Side-chain swaps in a nanobody against an Arthrobacter DUF7793 protein

The target is a DUF7793 domain-containing protein from Arthrobacter: MVQQGTRTRYQLEDAGNYVRLTWCPKITIDARDVVSAAEAITALSPERSRPLVMSIGVAEHITPEARQLLIRNICSSRTAIIGADDVGRVLTAFTHRSVTPTRYFTTTEEALDWVLDDTGEHPSIFGESYGVQKAFTSKMLDGVLWVRWTQPFHIDAAVAENIVLRAEFMNPTSCPPMLLELREVMSATDKAMRILADGLNIKALAVVSADLREKRLITSYKQRAYPPYPTLRFNTIKEARRWLDLIPEP

The starting nanobody, numbered sequentially along its chain: QVQLVESGGGMVQPGGSLRLSCAASGFTFSNHRMSWVRRAPGKGPEWVSDISSVFNVIYYADSVKGRFTISRDNAKNTLYLQMNSLKPEDTALYYCVKTDYSGDTKYYSWGQGTQVTVSS

In silico complex, binder last:
């Protein structure tokens, strides 16, 4: 028997090439609201491949527990948040830590332009990490989890946590090989190395770096963090891919 | 067609244990919040426990916390309720419930229920 139940605190719409979620105004968004919304979006878009447009209006607060769930949200390829003003921008600033590419807008036009942009890099399961100073990008390519640095950077605990969360998002049920392209990475903290070694669910790590200074960083990683997967450094992507192809399938 | 078939009910003495199962078919089990709801004689429905489809968030009614454990096996399309330290007030018809969403509204699909009787 199917029975109509209770009202949710949001309105969900299927817009075809994207999903729209509109929060009720003047509410405190709590963990139950976020779980309910994620379930509803997943039921509507089970492949999790469509962009999400989320209107927060004049939301009063997002509880700490709800923020943690939103950071781990994997129900969309990209999320554009539409709010009224800078209060909404501050309220949602924590989403810079989200595993799903997320950006805040004050106009629907700008939100749709960004969230539906399919030039070159497509919004599927690929994305940019905005909250980590745009330090790296990630994608799945031919069964390999590819992570590339886009600018010089120091790897601290926060960056390492974001990489781990991103890898989990890209492959929540599998254990892929990972190819990591270094580009002038200047250091990594001991805590960051342990977070990567303990948290990455991958079967092998191939690090591409032509800079011999980065060779010492990889040696330190292996000797101090003791990653539970084979880790090797290569001068070129071609060499790294060849090695990863030799890693046995489970 | 959605089907929810409960089993594992029966008679048990106070302090005993039972494990309820709900076999689900006709929908993608892993995408839906699943719940156990009970209806005691002369009373309305009580939501005993929920398990979400995302994040595996679990709820228990205060009356069963620490005694009941909800779980799901998505590979077998089966929902479970382990009931320990059973009391006479746990006597009820226990339903497996599937949650759906449309617009701003939740919808519920119910099984036929399995009887649990705790007799002193």
């Amino acid at each position: 028997m199917v029975q109509q139940g209770t009202r949710t605190r949001y309105q969900l719409e299927d817009a075809g090439n994207y999903v729209r979620l509109t929060w009720c105004p003047k509410i405190t968004i709590d963990a139950r609201d976020v779980v309910s919304a994620a379930e509803a979006i997943t039921a509507l878009s089970p492949e999790r491949s469509r962009p999400l447009v989320m209107s927060i209006g004049v939301a009063e607060h997002i509880t700490p527990e709800a923020r943690q769930l939103l950071i781990r949200n994997i129900c969309s390829s990209r999320t554009a948040i539409i709010g009224a003003d800078d209060v909404g921008r501050v309220l949602t600033a924590f989403t810079h830590r989200s595993v799903t590419p997320t950006r805040y807008f004050t106009t629907t036009e700008e939100a749709l332009d960004w969230v539906l942009d399919d030039t070159g890099e497509h919004p599927s399961i690929f994305g940019e990490s905005y909250g980590v100073q745009k330090a790296f990008t990630s994608k799945m390519l031919d069964g390999v989890l590819w992570v590339r640095w886009t600018q010089p950077f120091h790897i601290d605990a926060a960056v390492a946590e974001n990489i781990v969360l991103r890898a989990e998002f890209m492959n929540p049920t599998s254990c892929p090989p990972m190819l990591l392209e270094l580009r002038e990475v200047m250091s990594a903290t001991d805590k960051a190395m342990r977070i990567l070694a303990d948290g990455l669910n991958i079967k092998a790590l191939a690090v591409v770096s032509a800079d011999l200074r980065e060779k010492r960083l990889i040696t330190s990683y292996k000797q101090r963090a003791y990653p539970p997967y084979p880790t090797l450094r290569f001068n070129t992507i071609k060499e790294a891919r060849r090695w990863l192809d030799l890693i046995p399938e489970p | 067609q959605v089907q929810l078939v409960e089993s594992g009910g029966g008679m048990v003495q106070p302090g005993g244990s039972l494990r309820l199962s709900c076999a689900a078919s006709g929908f993608t089990f892993s995408n839906h919040r699943m719940s156990w709801v009970r209806r005691a004689p002369g009373k309305g429905p009580e939501w005993v426990s929920d398990i979400s489809s995302v994040f595996n968030v679990i709820y228990y009614a205060d009356s069963v916390k620490g005694r009941f454990t909800i779980s799901r096996d998505n590979a077998k399309n089966t929902l479970y309720l382990q009931m320990n330290s059973l009391k006479p007030e746990d006597t009820a018809l226990y339903y497996c419930v599937k949650t759906d969403y449309s617009g701003d509204t939740k919808y519920y699909s119910w099984g036929q229920g399995t009887q649990v009787t705790v007799s002193s």

All structures and binding outcomes here are computed predictions, not measurements.

1. In the binder's CDR2 loop, Ser52 only grazes Val35 and Glu39 on a target helix. So if I swap Ser52 to Leu, does predicted binding go down? Yes, it drops sharply. No reliable pose emerges, perhaps because leucine needs more room than this spot offers. We keep the starting design.

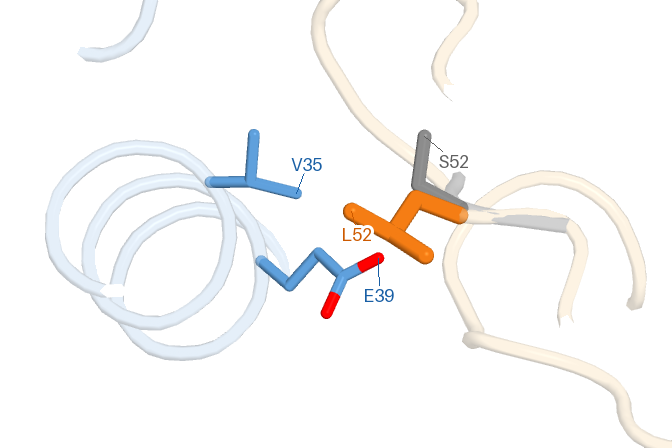
Ser52 to Leu, overlaid on the earlier pose, with the old side chain gray, the new one orange, and target Val35 and Glu39 blue. The close-ups each come from a single predicted structure, whose polar contacts are dashed; a bond that most other predictions lack is treated as absent in the text.

2. Binder Phe55 in CDR2 rests on target Val35, Leu69 and Arg72. In CDR3, Asp104 forms a salt bridge with target Arg7, makes backbone hydrogen bonds with Thr8 and touches Gln11. What happens to predicted binding if we go with Phe55 to Trp and Asp104 to Ala? It improves, giving a new best design so far. Trp55 adds target Val34 and Ala38 and hydrogen-bonds to Arg72's backbone. Ala104 loses the salt bridge but keeps the other contacts and adds target Tyr10. Elsewhere, binder Asp50 and Tyr59 engage target Arg32. The larger ring may cover the nonpolar patch better, but neither swap can be credited alone.

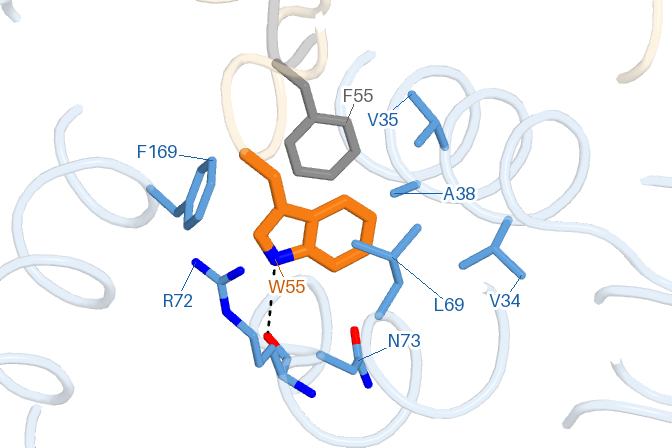
Phe55 to Trp, with target Val34, Val35, Ala38, Leu69 and Arg72.

3. Binder Ala104 now lies against target Tyr10 and Gln11 and bonds to Thr8, while Tyr108, also in CDR3, pairs backbones with target Gln3. Pick the word for predicted binding after Ala104 to Tyr and Tyr108 to His: stronger or weaker? Much weaker, so neither swap stays. Without a dependable pose, we cannot tell whether bulk at 104, the change at 108 or both are responsible.

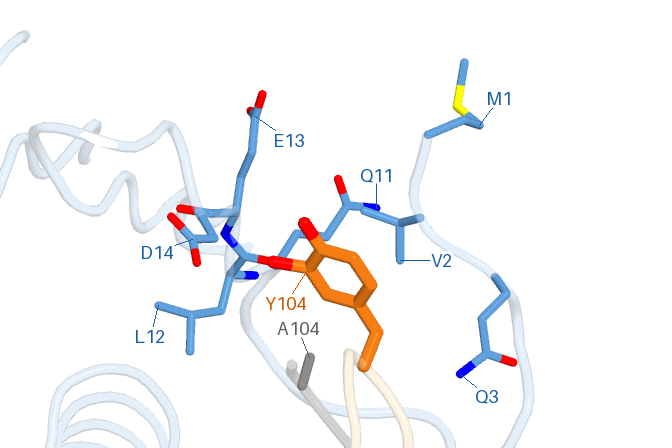
Ala104 to Tyr, with target residues including Gln3, Gln11 and Leu12.

4. Now take binder Tyr108 alone, with its backbone hydrogen bond to target Gln3. If I swap Tyr108 to Asp, does modelled binding go down? Yes, steeply, and tyrosine stays. The variant finds no convincing pose. Aspartate has the same backbone atoms, so the tyrosine side chain probably helps position this stretch of the loop.

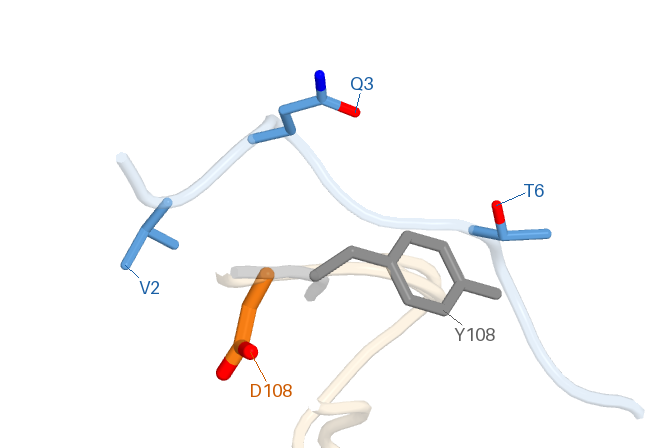
Tyr108 to Asp, overlaid on the earlier pose, with target Val2, Gln3 and Thr6.

5. Binder Lys106 in CDR3 pairs backbones with target Gly5 and Thr6 and leans on Thr8. What happens to computed binding with Lys106 to Glu? It improves, and this becomes the best design so far. Glu106 keeps the contacts with target Thr6 and Thr8, loses the Gly5 bond and gains a hydrogen bond to Ser36. A carboxylate is a good acceptor for a serine hydroxyl, and this link may tie CDR3 to the target helix.

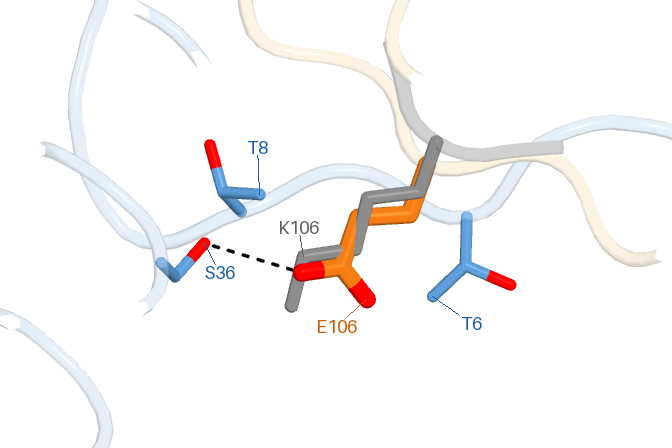
Lys106 to Glu, with the old binder overlaid on the new pose beside target Thr6, Thr8 and Ser36.

6. Binder Tyr101 in CDR3 lies across target Ser36, Glu39 and Ala40, hydrogen-bonding to Glu39. Is the Tyr101 to Arg variant's predicted binding stronger or weaker? Weaker, so we keep tyrosine. Arg101 forms a salt bridge with target Glu39 and a hydrogen bond to Tyr10, but the pose moves, and binder Trp55 and Ala104 lose their hydrogen bonds. The new charge pair apparently cannot repay those losses.

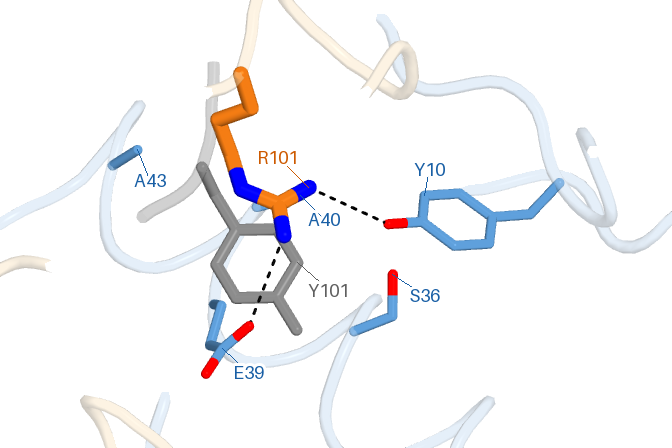
Tyr101 to Arg, with target Tyr10, Ser36, Glu39, Ala40 and Ala43.

7. Return to binder Ala104, bonded to target Thr8 and nestled against Tyr10 and Gln11. If I introduce Ala104 to Leu, does predicted binding go down? Yes, by a lot, and alanine stays. Leucine holds on to target Thr8 and Gln11 but loses Tyr10, while binder Tyr107 and Tyr108 come off target Gly5 and Thr6. Extra bulk may unsettle the loop, which would also fit the variant with tyrosine here.

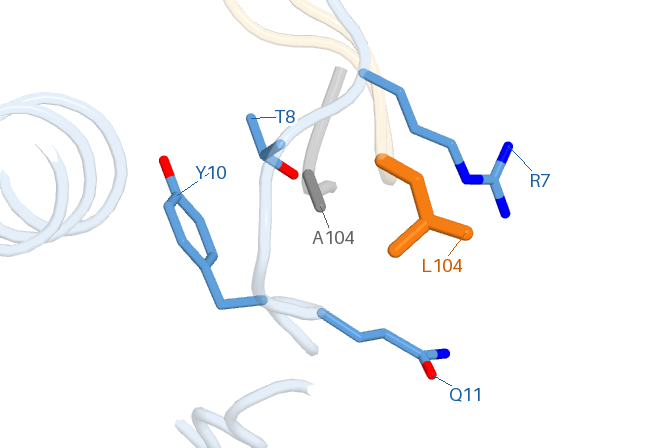
Ala104 to Leu, with the old binder overlaid on the new pose beside target Arg7, Thr8, Tyr10 and Gln11.

8. Binder Ser52 still just brushes target Val35 and Glu39. What happens to modelled binding if we go with Ser52 to Lys? It gets far weaker, so serine remains. Lysine presses against both residues, but the binder shifts: its Asp50 and Tyr59 lose target Arg32, and its Val57 loses target Val35. As with leucine, size is the likely problem, even with an opposite charge nearby.

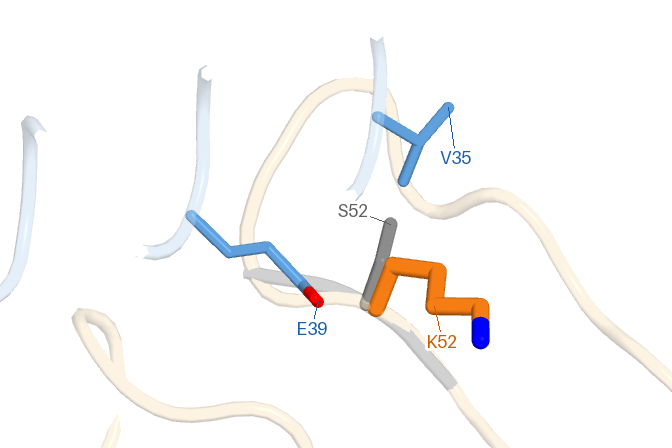
Ser52 to Lys, with the old binder overlaid on the new pose beside target Val35 and Glu39.

9. Binder Trp55 covers target Val34, Val35, Ala38, Leu69 and Arg72, and its CDR2 neighbour Tyr59 rests on target Arg32. Which word fits predicted binding after Trp55 to Tyr and Tyr59 to Asp: stronger or weaker? Weaker, and both swaps are dropped. In an altered pose, Asp59 forms a salt bridge with target Arg32. Tyr55 loses target Val34 and Val35 and bonds to the backbone of Leu69 instead of Arg72. Reduced nonpolar contact is a plausible cause, though the two swaps cannot be separated.

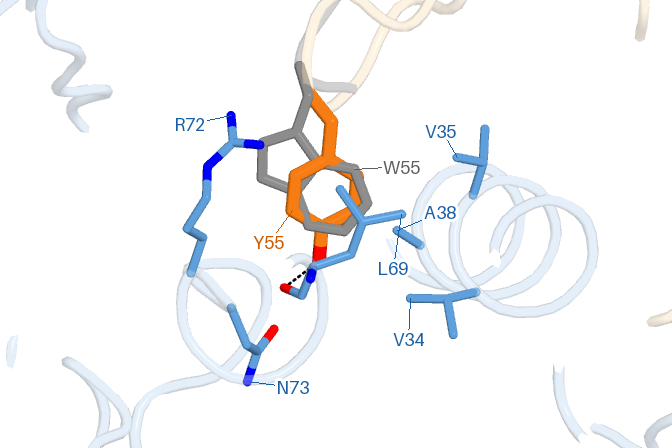
Trp55 to Tyr, with the old binder overlaid on the new pose beside target Val34, Val35, Ala38, Leu69 and Arg72.

10. Binder Thr28 in CDR1 makes no lasting contact with the target. If I swap Thr28 to Lys, does computed binding go down? No, it holds about steady, and the swap is not carried forward. Binder Tyr108 slips off target Thr6, but lysine finds no stable partner, probably because this position lies outside the interface.

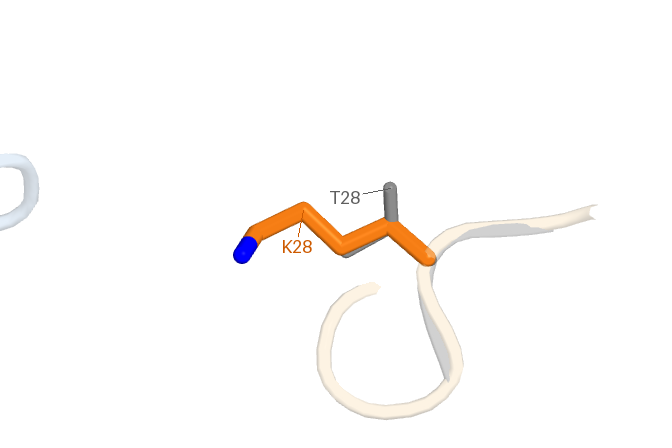
Thr28 to Lys, with the old binder overlaid on the new pose and no target residue near enough to draw.

11. Binder Tyr101 and Glu106 hydrogen-bond to the target helix at Glu39 and Ser36, respectively. What happens to predicted binding with Tyr101 to Thr and Glu106 to Ser? It gets much weaker, so we keep neither. No trustworthy pose appears. The shorter side chains may fail to reach the helix, but we cannot say which swap costs more.

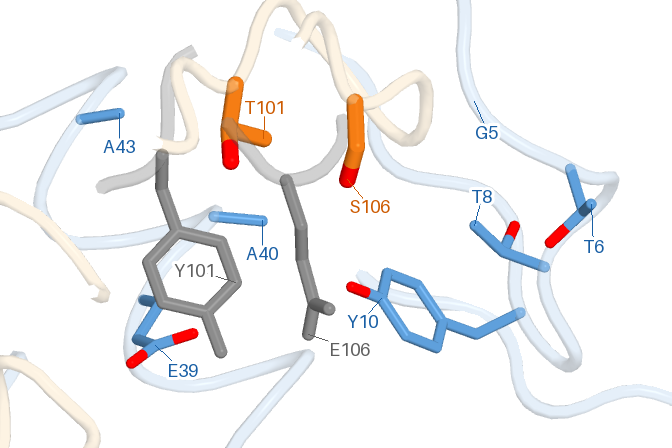
Tyr101 to Thr and Glu106 to Ser, with target residues including Thr6, Thr8, Glu39 and Ala40.

12. In the best design so far, binder Tyr108 sits against target Thr6. Pick the word for the Tyr108 to Glu variant's expected binding: stronger or weaker? Weaker, and tyrosine stays again. Glu108 only skims target Val2, the binder moves, and its Ala104 and Glu106 lose backbone bonds to target Thr8 and Thr6. Together with the aspartate result, this suggests that an acidic side chain cannot support the loop as tyrosine does.

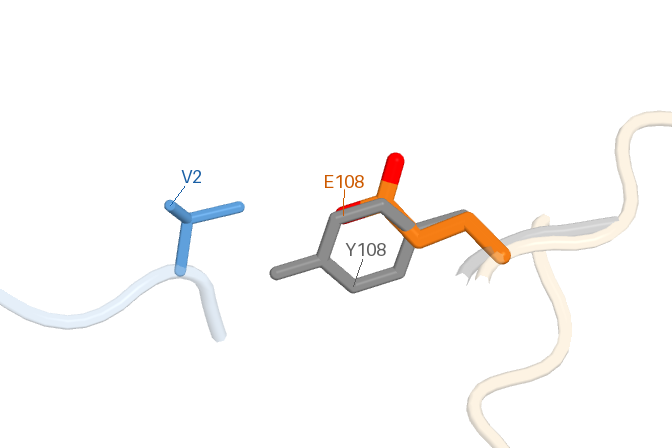
Tyr108 to Glu, with the old binder overlaid on the new pose beside target Val2.

13. Binder Val57 in CDR2 touches target Val35 and Leu69. So if I introduce Val57 to Leu, does predicted binding go down? No, it is roughly unchanged, and valine is retained. Leucine meets the same two residues, and binder Thr105 picks up target Thr6. Either aliphatic side chain seems adequate here.

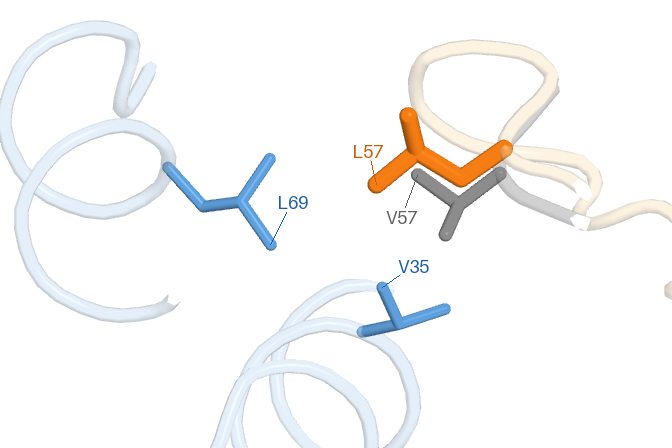
Val57 to Leu, with target Val35 and Leu69.

14. Binder Tyr59 lies against target Arg32. What happens to modelled binding if we go with Tyr59 to Phe? It improves, and the swap is kept. Phe59 contacts target Ala31 and Val35 as well as Arg32. The pose adjusts, with binder Glu106 moving its backbone bond from target Thr6 to Gly5. Removing the hydroxyl probably lets the ring settle onto the helix's nonpolar surface.

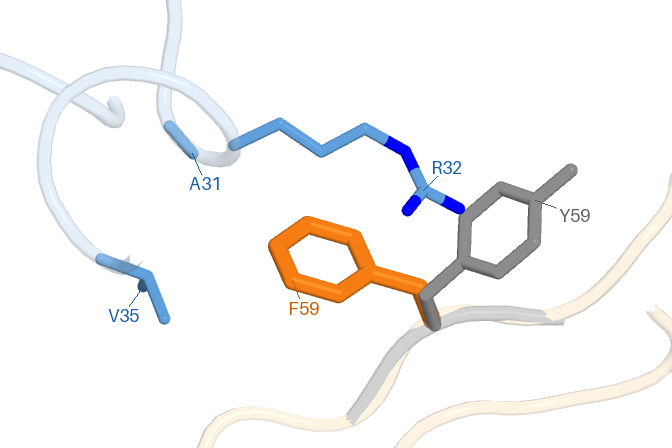
Tyr59 to Phe, with the old binder overlaid on the new pose beside target Ala31, Arg32 and Val35.

The best design overall carries Phe55 to Trp, Tyr59 to Phe, Asp104 to Ala and Lys106 to Glu. Its interface is confidently modelled, and its predicted binding is far better than the starting design's.

Its sequence is: QVQLVESGGGMVQPGGSLRLSCAASGFTFSNHRMSWVRRAPGKGPEWVSDISSVWNVIFYADSVKGRFTISRDNAKNTLYLQMNSLKPEDTALYYCVKTDYSGATEYYSWGQGTQVTVSS

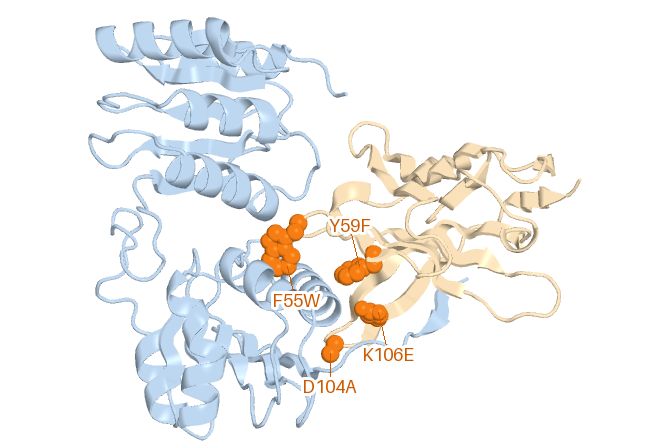
The whole final complex, with the target pale blue, the binder pale orange, and side chains that differ from the start as orange spheres.

So what does this target want from a binder? In CDR2, the predictions favor nonpolar cover for the helical surface around target Val35 and Leu69: tryptophan at 55, phenylalanine at 59, and valine or leucine at 57. Polar contacts flank that patch, with binder Arg33 and Tyr101 meeting target Glu39, binder Asp50 pairing with target Arg32, and binder Glu106 bonding to target Ser36. CDR3 and framework Trp110 hold the target's N-terminal stretch through backbone hydrogen bonds, an arrangement that appears to suit a small residue at 104 and tyrosine at 108.

The predictions argue against bulk at binder positions 52 and 104, acidic side chains at 108, and replacing Tyr101. They also favor preserving the overall fit over adding a charge pair, since the variants with new salt bridges at 59 and 101 both shift the pose and fare worse.